The target was an HK97 gp10 family phage protein from Gammaproteobacteria.

Target sequence: MADKNIYDLFKGTLDVTNEALEKNRDSKVIGTLISAADKTLNGHKAGVEIYAEDPDKPFDYFTVRYLDGKIELYARGKSEHDTEWKVSKDYLQSVVDEPQKYIDNPTKLNFDWLKVRLPDSARSLLDKAS

Starting minibinder sequence: QNESEEIEERFIKLAQIYQKLASRAQNSPHKDDLIFAFYQLIKALAAYENNGDIDPEDFEKRLDILEEILEELWEKVEQQ

Predicted complex (target, then binder):
Amino acid sequence: MADKNIYDLFKGTLDVTNEALEKNRDSKVIGTLISAADKTLNGHKAGVEIYAEDPDKPFDYFTVRYLDGKIELYARGKSEHDTEWKVSKDYLQSVVDEPQKYIDNPTKLNFDWLKVRLPDSARSLLDKAS
Amino acid sequence: QNESEEIEERFIKLAQIYQKLASRAQNSPHKDDLIFAFYQLIKALAAYENNGDIDPEDFEKRLDILEEILEELWEKVEQQ
Repeated sequence: MADKNIYDLFKGTLDVTNEALEKNRDSKVIGTLISAADKTLNGHKAGVEIYAEDPDKPFDYFTVRYLDGKIELYARGKSEHDTEWKVSKDYLQSVVDEPQKYIDNPTKLNFDWLKVRLPDSARSLLDKAS
Repeated sequence: QNESEEIEERFIKLAQIYQKLASRAQNSPHKDDLIFAFYQLIKALAAYENNGDIDPEDFEKRLDILEEILEELWEKVEQQ
């Protein structure tokens, strides 16, 4: 497998993600969640830390923005953002290497991408369910 | 008659409740809580779609908690 720089992997992952959003916009369940995202996340910026083996030792940063059903690359590096995410290089590589897997089932993107900070009150409710 | 269709309908209802809440809370100090609630909706759907061994009763309890989270957020937004 040829080495790609992190920018190419990240940009390729965004392209796969955006194709998944477009393909599934009219689906019954996923399309409803995309509409919900448009209501909440429009204009939302997220910082994305890229790590290799240790999530506490990131080696690159991107800022993305969700706008009208698309995730655009806003900046390379830290920029003003609302939430912070962590993603491994290996995960980016897997999305680029197997794009149809994620386009056909966008919920696989959701698990590896969406490491969002939990508020303490919401954590208490989730613990009550277990 | 299909249990899958009933679960999908419940997801759609929860997502629609979320949409109403998000519209009312635009520029709200509770935006982090809204993003958390959306994350929980996505996480629940991913568990349903990707976990073939999920116990229907445990899954229903997870949806009940999502609804409780949305109701709590509704009260917070109305108090601002």

Every structure and outcome here was predicted by computer, and none was measured.

The first mutant, with glutamine in place of Ile12, threonine in place of Leu34 and leucine in place of Ala46, scored far below the starting design, which remained the template for further swaps. Ile12 had rested against the target's Lys28, Leu34 had grazed its Thr40, and Ala46 had sat against its Thr107 and Phe111. The mutant could not be placed reliably, so lost hydrophobic surface and crowding at position 46 were only possible causes.

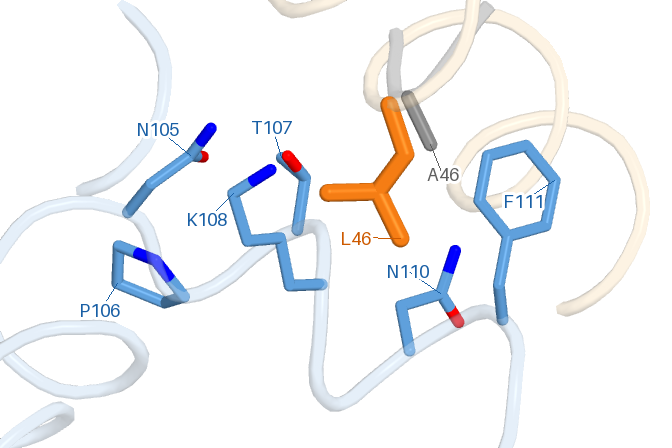
Leucine in place of Ala46, overlaid on the earlier pose, with the old side chain gray, the new one orange and target residues, including Thr107 and Phe111, blue. The close-ups each come from a single predicted structure, whose polar contacts are dashed; some don't hold up in repeat predictions, and the text doesn't count them.

Methionine in place of Gln19, aspartate in place of Ser23 and glycine in place of Phe36 were together predicted to boost binding. On the binder's first helix, Met19 kept glutamine's contacts with the target's Ala36 and Lys39 and added Ser35, while Asp23 formed a salt bridge with that lysine, which serine had hardly reached. On the second helix, Gly36 gave up phenylalanine's packing against the target's Leu118, Ala122 and Leu126. The gains around Lys39 may have outweighed that loss, though no swap was tested alone. All three entered the template.

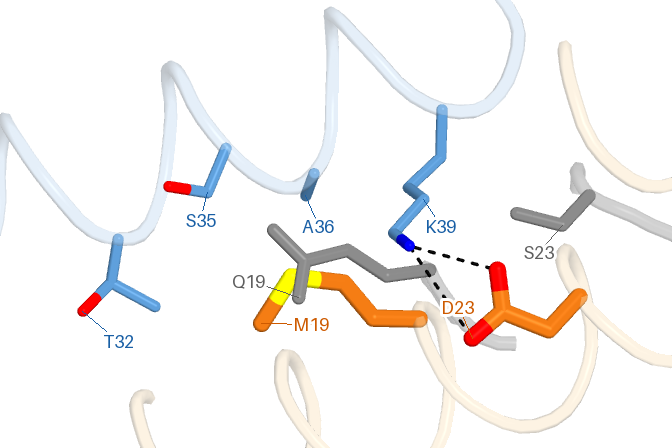
Methionine in place of Gln19 and aspartate in place of Ser23, with the target's Ser35, Ala36 and Lys39.

Lysine in place of Ile35 scored about level with the new template. Its long side chain preserved contact with the target's Leu41 and His44, reached Val116 and formed a salt bridge with Glu84. The binder's Tyr39 meanwhile lost the target's Thr83, and the extra charge pair brought no net benefit.

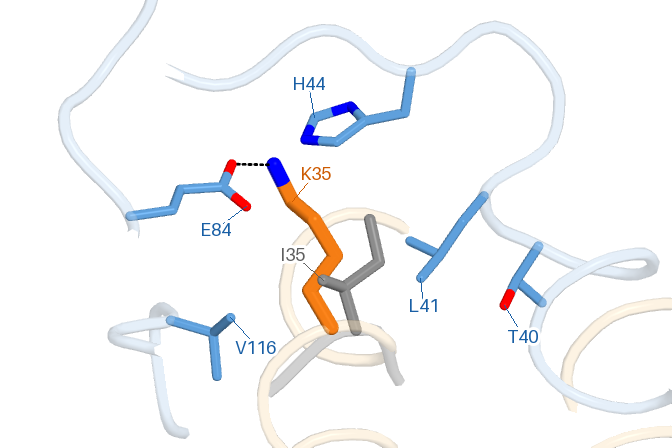
Lysine in place of Ile35, near the target's Leu41, His44, Glu84 and Val116.

Glutamate in place of Tyr39 left predicted binding essentially unchanged. Tyrosine's hydrogen bond to the target's His44 disappeared, but glutamate still lay against Thr83, Trp85 and Val116 and also met Trp113. An aromatic ring apparently was not essential here.

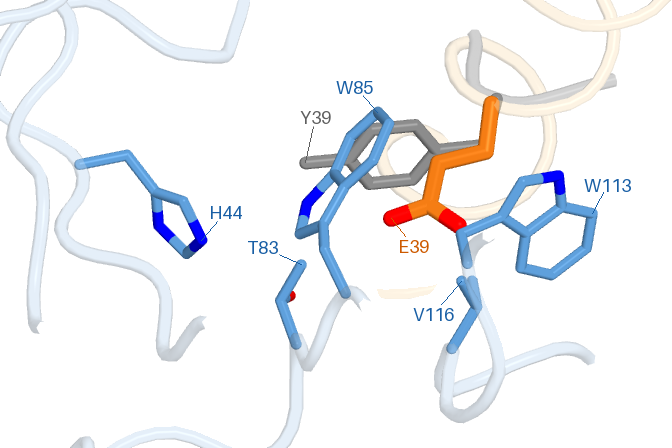
Glutamate in place of Tyr39, among the target's His44, Thr83, Trp85, Trp113 and Val116.

With isoleucine in place of Leu45, the binder was about as likely to bind, by the model. This similarly sized hydrophobic residue kept the target's Val29 and added Thr107. Elsewhere, the binder's Tyr39 and Ile42 parted from the target's Val116 and Leu33, respectively, suggesting an even trade.

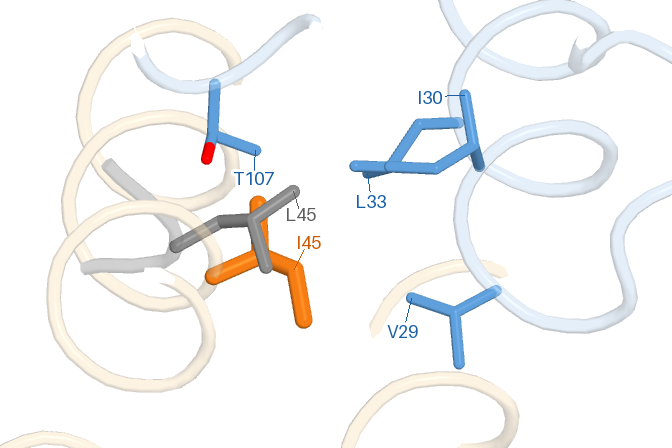
Isoleucine in place of Leu45, beside the target's Val29, Leu33 and Thr107.

Valine in place of Ile42 also scored on a par with the template. Both side chains touched the target's Leu33, so isoleucine's extra carbon seemed dispensable. None of these neutral swaps was carried forward.

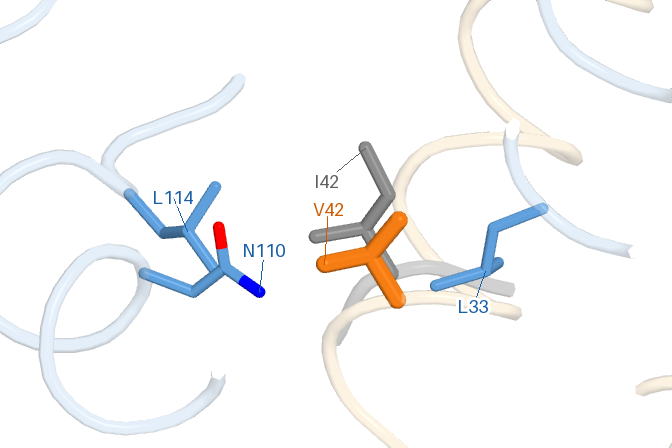
Valine in place of Ile42, with the target's Leu33, Asn110 and Leu114.

Glutamate in place of Ile12 was predicted to diminish binding. It stayed against the target's Lys28 and even made a salt bridge with it, but the binder's Glu8 lost the target's Val29, and Ile42 lost the target's Leu33. A charge pair competing with water may have been poor compensation for hydrophobic packing.

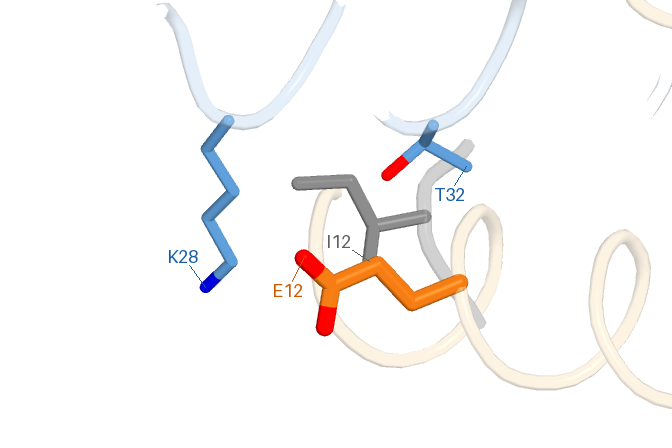
Glutamate in place of Ile12, near the target's Lys28 and Thr32.

A mutant carrying tyrosine in place of Leu34, methionine in place of Phe38 and phenylalanine in place of Asn51 scored below the template. Position 34 still only brushed the target's Thr40, and position 51, in a loop, still had no lasting contact. Met38 retained the target's Leu33, Ala36 and Ala37 but lost Leu41, while the binder's Tyr39 shifted from the target's Thr83 and Val116 to Phe111 and Asp112. Removing the broad ring at 38 was a plausible cause, though it was not isolated.

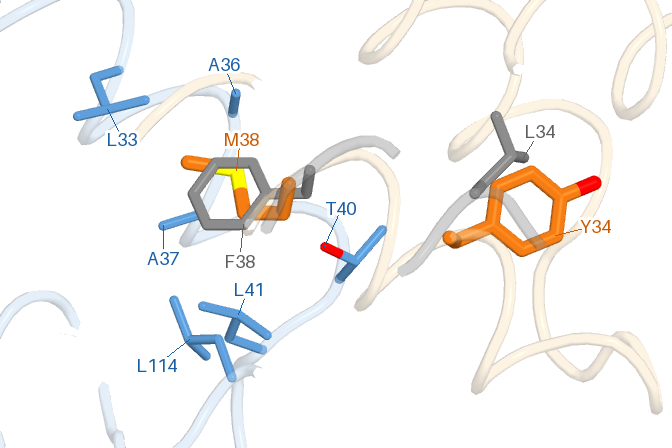
Methionine in place of Phe38 and tyrosine in place of Leu34, with the target's Leu33, Ala36, Ala37, Thr40 and Leu41.

Tyrosine in place of Met19, leucine in place of Ala22 and methionine in place of Ile65 made the design far less likely to bind, by the model. Met19 and Ala22 had both leaned on the target's Lys39, and Ile65, on the third helix, had met its Leu126 and Ala129. Bulkier residues may not have fitted beside the target helix, but there was no dependable structure in which to check.

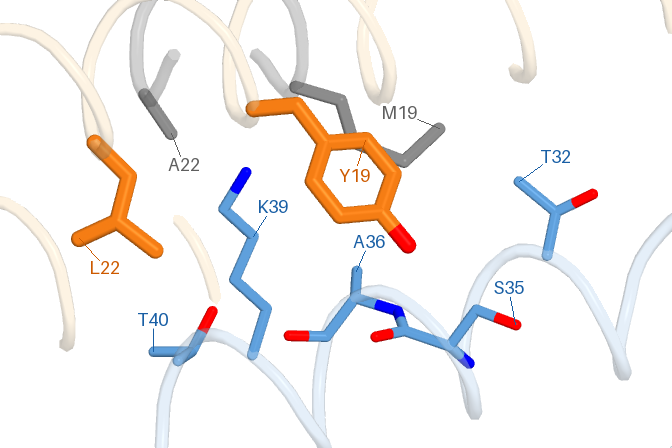
Tyrosine in place of Met19 and leucine in place of Ala22, by the target's Ser35, Ala36, Lys39 and Thr40.

Glutamine in place of Met19, glutamate in place of Lys31 and phenylalanine in place of Lys43 were predicted to diminish binding sharply. Met19 had covered the target's Ser35, Ala36 and Lys39, while the two lysines had only skimmed its Thr40 and Leu114. The mutant's placement was too uncertain to explain the drop. Since the starting design had accommodated Gln19, the loss of two positive charges may have mattered.

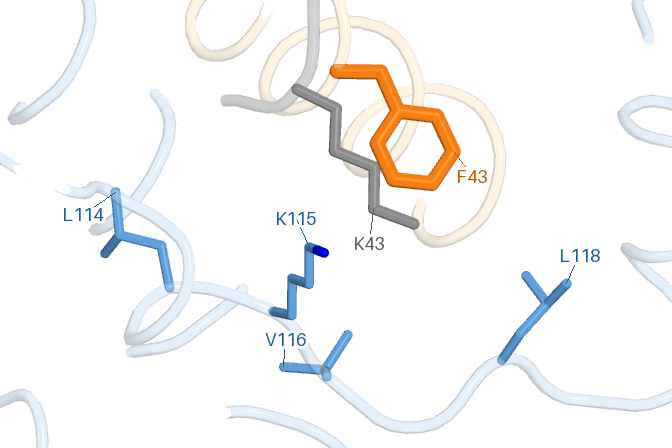
Phenylalanine in place of Lys43, near the target's Leu114, Lys115, Val116 and Leu118.

Phenylalanine in place of Tyr18 scored far above the template. Tyrosine had pressed against the target's Ala36 and Thr40 and hydrogen-bonded to the latter, whereas phenylalanine touched both only lightly. Along the same binder helix, Ile12 gained the target's Val29, and Ala15 gained its Thr32 and Leu33, although the binder's Phe38 and Ile42 lost that leucine. Deleting one hydroxyl may have freed the first helix to settle into a better fit, worth more than the hydrogen bond. This mutant became the template.

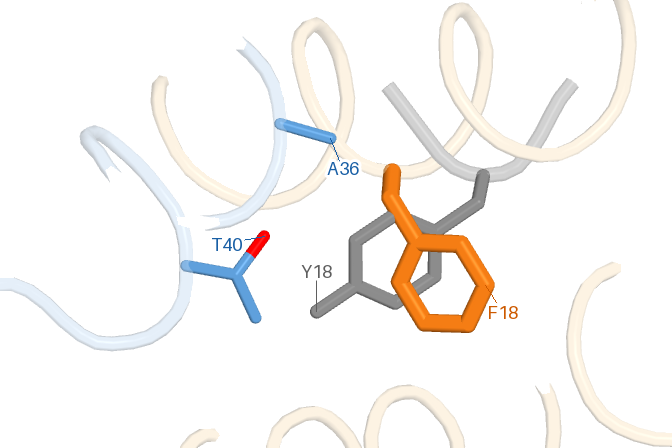
Phenylalanine in place of Tyr18, beside the target's Ala36 and Thr40.

On this background, isoleucine in place of Leu45 again made little difference to predicted binding and was not kept. Leucine had touched the target's Val29, Leu33 and Thr107, while isoleucine held only Leu33. That target residue also regained the binder's Phe38 and Ile42 and lost its Ala15, so the packing seemed merely redistributed.

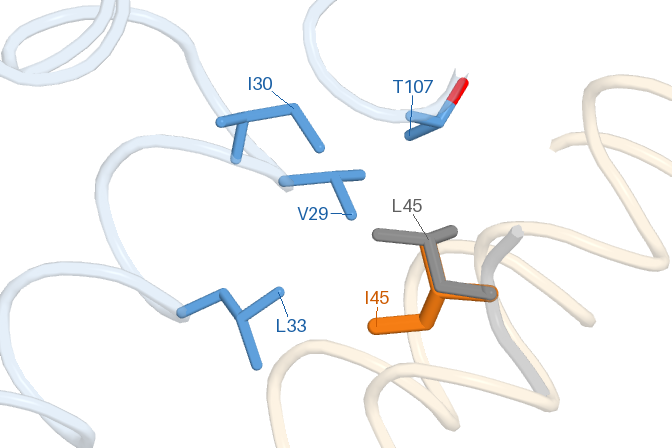
Isoleucine in place of Leu45, with the target's Val29, Ile30, Leu33 and Thr107.

With phenylalanine in place of Glu8, tyrosine in place of Gln40 and lysine in place of Leu45, the next mutant scored far below the template. Position 8 lost the target's Val29, while position 40 kept its Leu126. Lys45 met the same target residues as leucine, Val29, Leu33 and Thr107, but brought a charge into a largely nonpolar patch, probably at a cost. The binder's Ile12 also left the target's Lys28, and Ala15 left its Thr32 and Leu33, so several changes could have contributed.

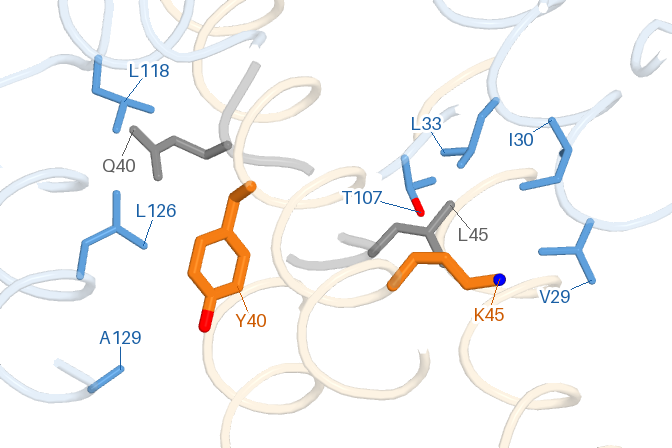
Lysine in place of Leu45 and tyrosine in place of Gln40, with the target's Val29, Leu33, Thr107 and Leu126.

Tyrosine in place of Glu49 left the design about as likely to bind, by the model, and the template stood. Either side chain rested on the target's Thr107, and the binder's Ile12 picked up the target's Thr32. Position 49 appeared tolerant of quite different chemistry.

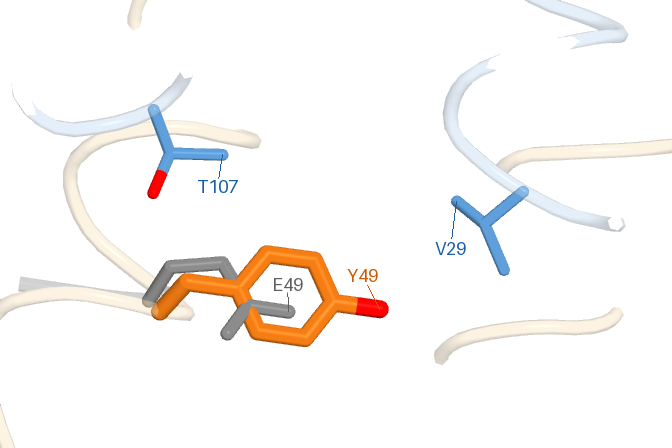
Tyrosine in place of Glu49, near the target's Val29 and Thr107.

Methionine in place of Phe11, alanine in place of Asp23 and threonine in place of Ile35 were predicted to diminish binding. Met11 engaged the target's Val29 and Leu33 more fully than phenylalanine had, though the binder's Leu45 lost that valine. Thr35 kept the target's Leu41 and His44 with a smaller, more polar side chain. Ala23 gave up both the packing and the salt bridge with the target's Lys39, a likely but unproven contributor.

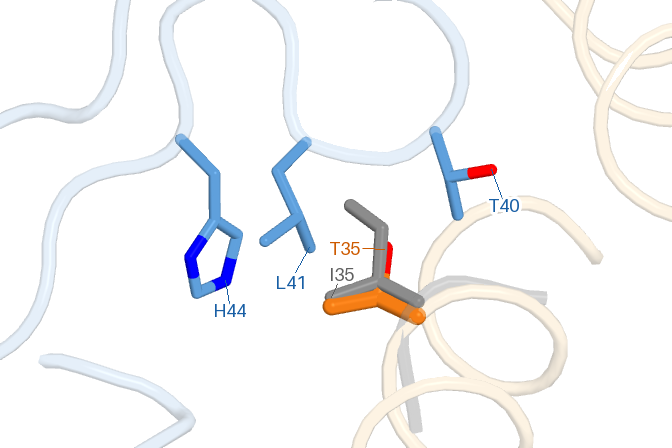
Threonine in place of Ile35, beside the target's Thr40, Leu41 and His44.

The combination of methionine in place of Glu8, histidine in place of Ala37 and glutamate in place of Lys43 was much less likely to bind, by the model. The original residues had touched the target's Val29, Leu118 (faintly) and Leu114, respectively. No trustworthy complex emerged, leaving the cause open, although this was another steep fall involving the loss of the binder's Lys43.

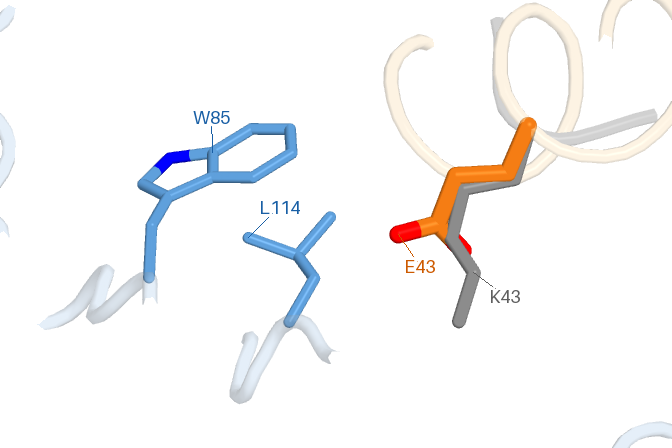
Glutamate in place of Lys43, overlaid on the earlier pose near the target's Trp85 and Leu114.

Isoleucine in place of Ala15, valine in place of Phe38 and methionine in place of Leu45 scored far below the template. Positions 15 and 45 kept their partners, but where Phe38 had spanned the target's Ala36, Ala37, Thr40 and Leu41, valine reached only Thr40. The binder's Ala22, Lys31 and Leu34 all came away from that threonine. A gap at 38, perhaps combined with extra bulk at 15, may have disturbed the fit.

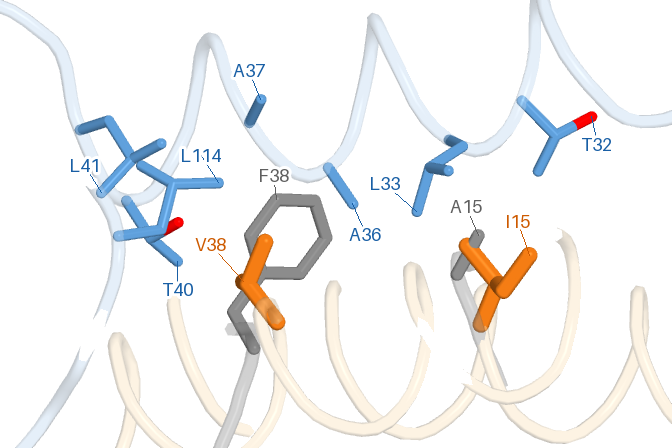
Valine in place of Phe38 and isoleucine in place of Ala15, with the target's Thr32, Leu33, Ala36, Ala37, Thr40 and Leu41.

Alanine in place of Ile12, proline in place of Asp33 and proline in place of Ile65 were predicted to diminish binding. Ala12 lost the target's Lys28 and Val29, Pro33 only grazed the target's Pro119 where aspartate had packed, and Pro65 traded the target's Leu125 and Leu126 for Ala129. Lost packing could have explained this, as could proline's tendency to disrupt helices.

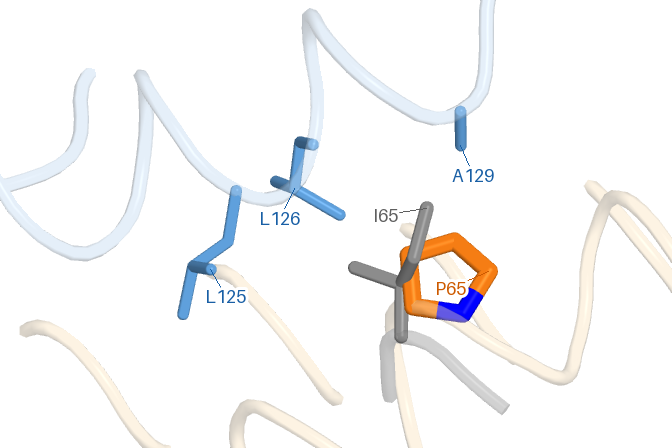
Proline in place of Ile65, by the target's Leu125, Leu126 and Ala129.

The best design overall scored far above the start and had a confidently predicted interface. It carried phenylalanine in place of Tyr18, methionine in place of Gln19, aspartate in place of Ser23 and glycine in place of Phe36.

Final sequence: QNESEEIEERFIKLAQIFMKLADRAQNSPHKDDLIGAFYQLIKALAAYENNGDIDPEDFEKRLDILEEILEELWEKVEQQ

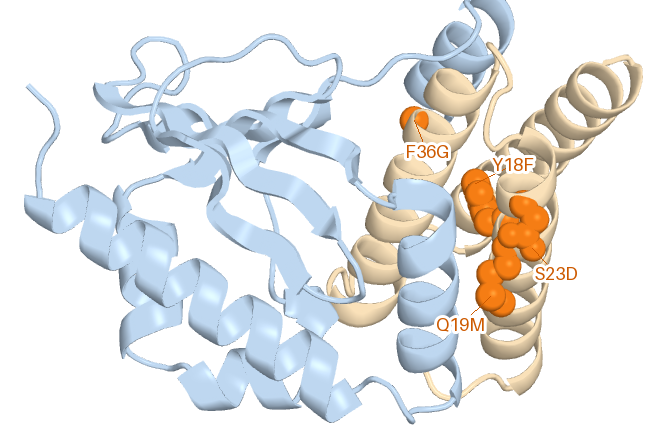
The whole final complex, with the target pale blue, the binder pale orange and side chains that differ from the start as orange spheres.

The predictions favored a binder that laid hydrophobic side chains along the target's helical stretch from Lys28 to Leu41. On the binder's first helix, that meant isoleucine at 12, a small residue at 15 and, most clearly, phenylalanine rather than tyrosine at 18. Methionine at 19 and aspartate at 23 engaged the target's Lys39, though their benefit was seen only together with glycine at 36. On the second helix, the preferred pattern was a broad aromatic ring at 38, leucine or isoleucine at 45 and possibly lysine at 43, while the third helix's Ile65 and Ile69 covered the target around Leu126. Binder positions 35, 39, 42 and 49 each tolerated a substitute.

The model disfavored glutamate at 12 and, on the evidence of combined swaps, shrinking 38, charging 45, crowding 19 and 22, or putting prolines in helices. An added salt bridge was not enough on its own: what the predictions seemed to favor most was a close, largely nonpolar fit between helices.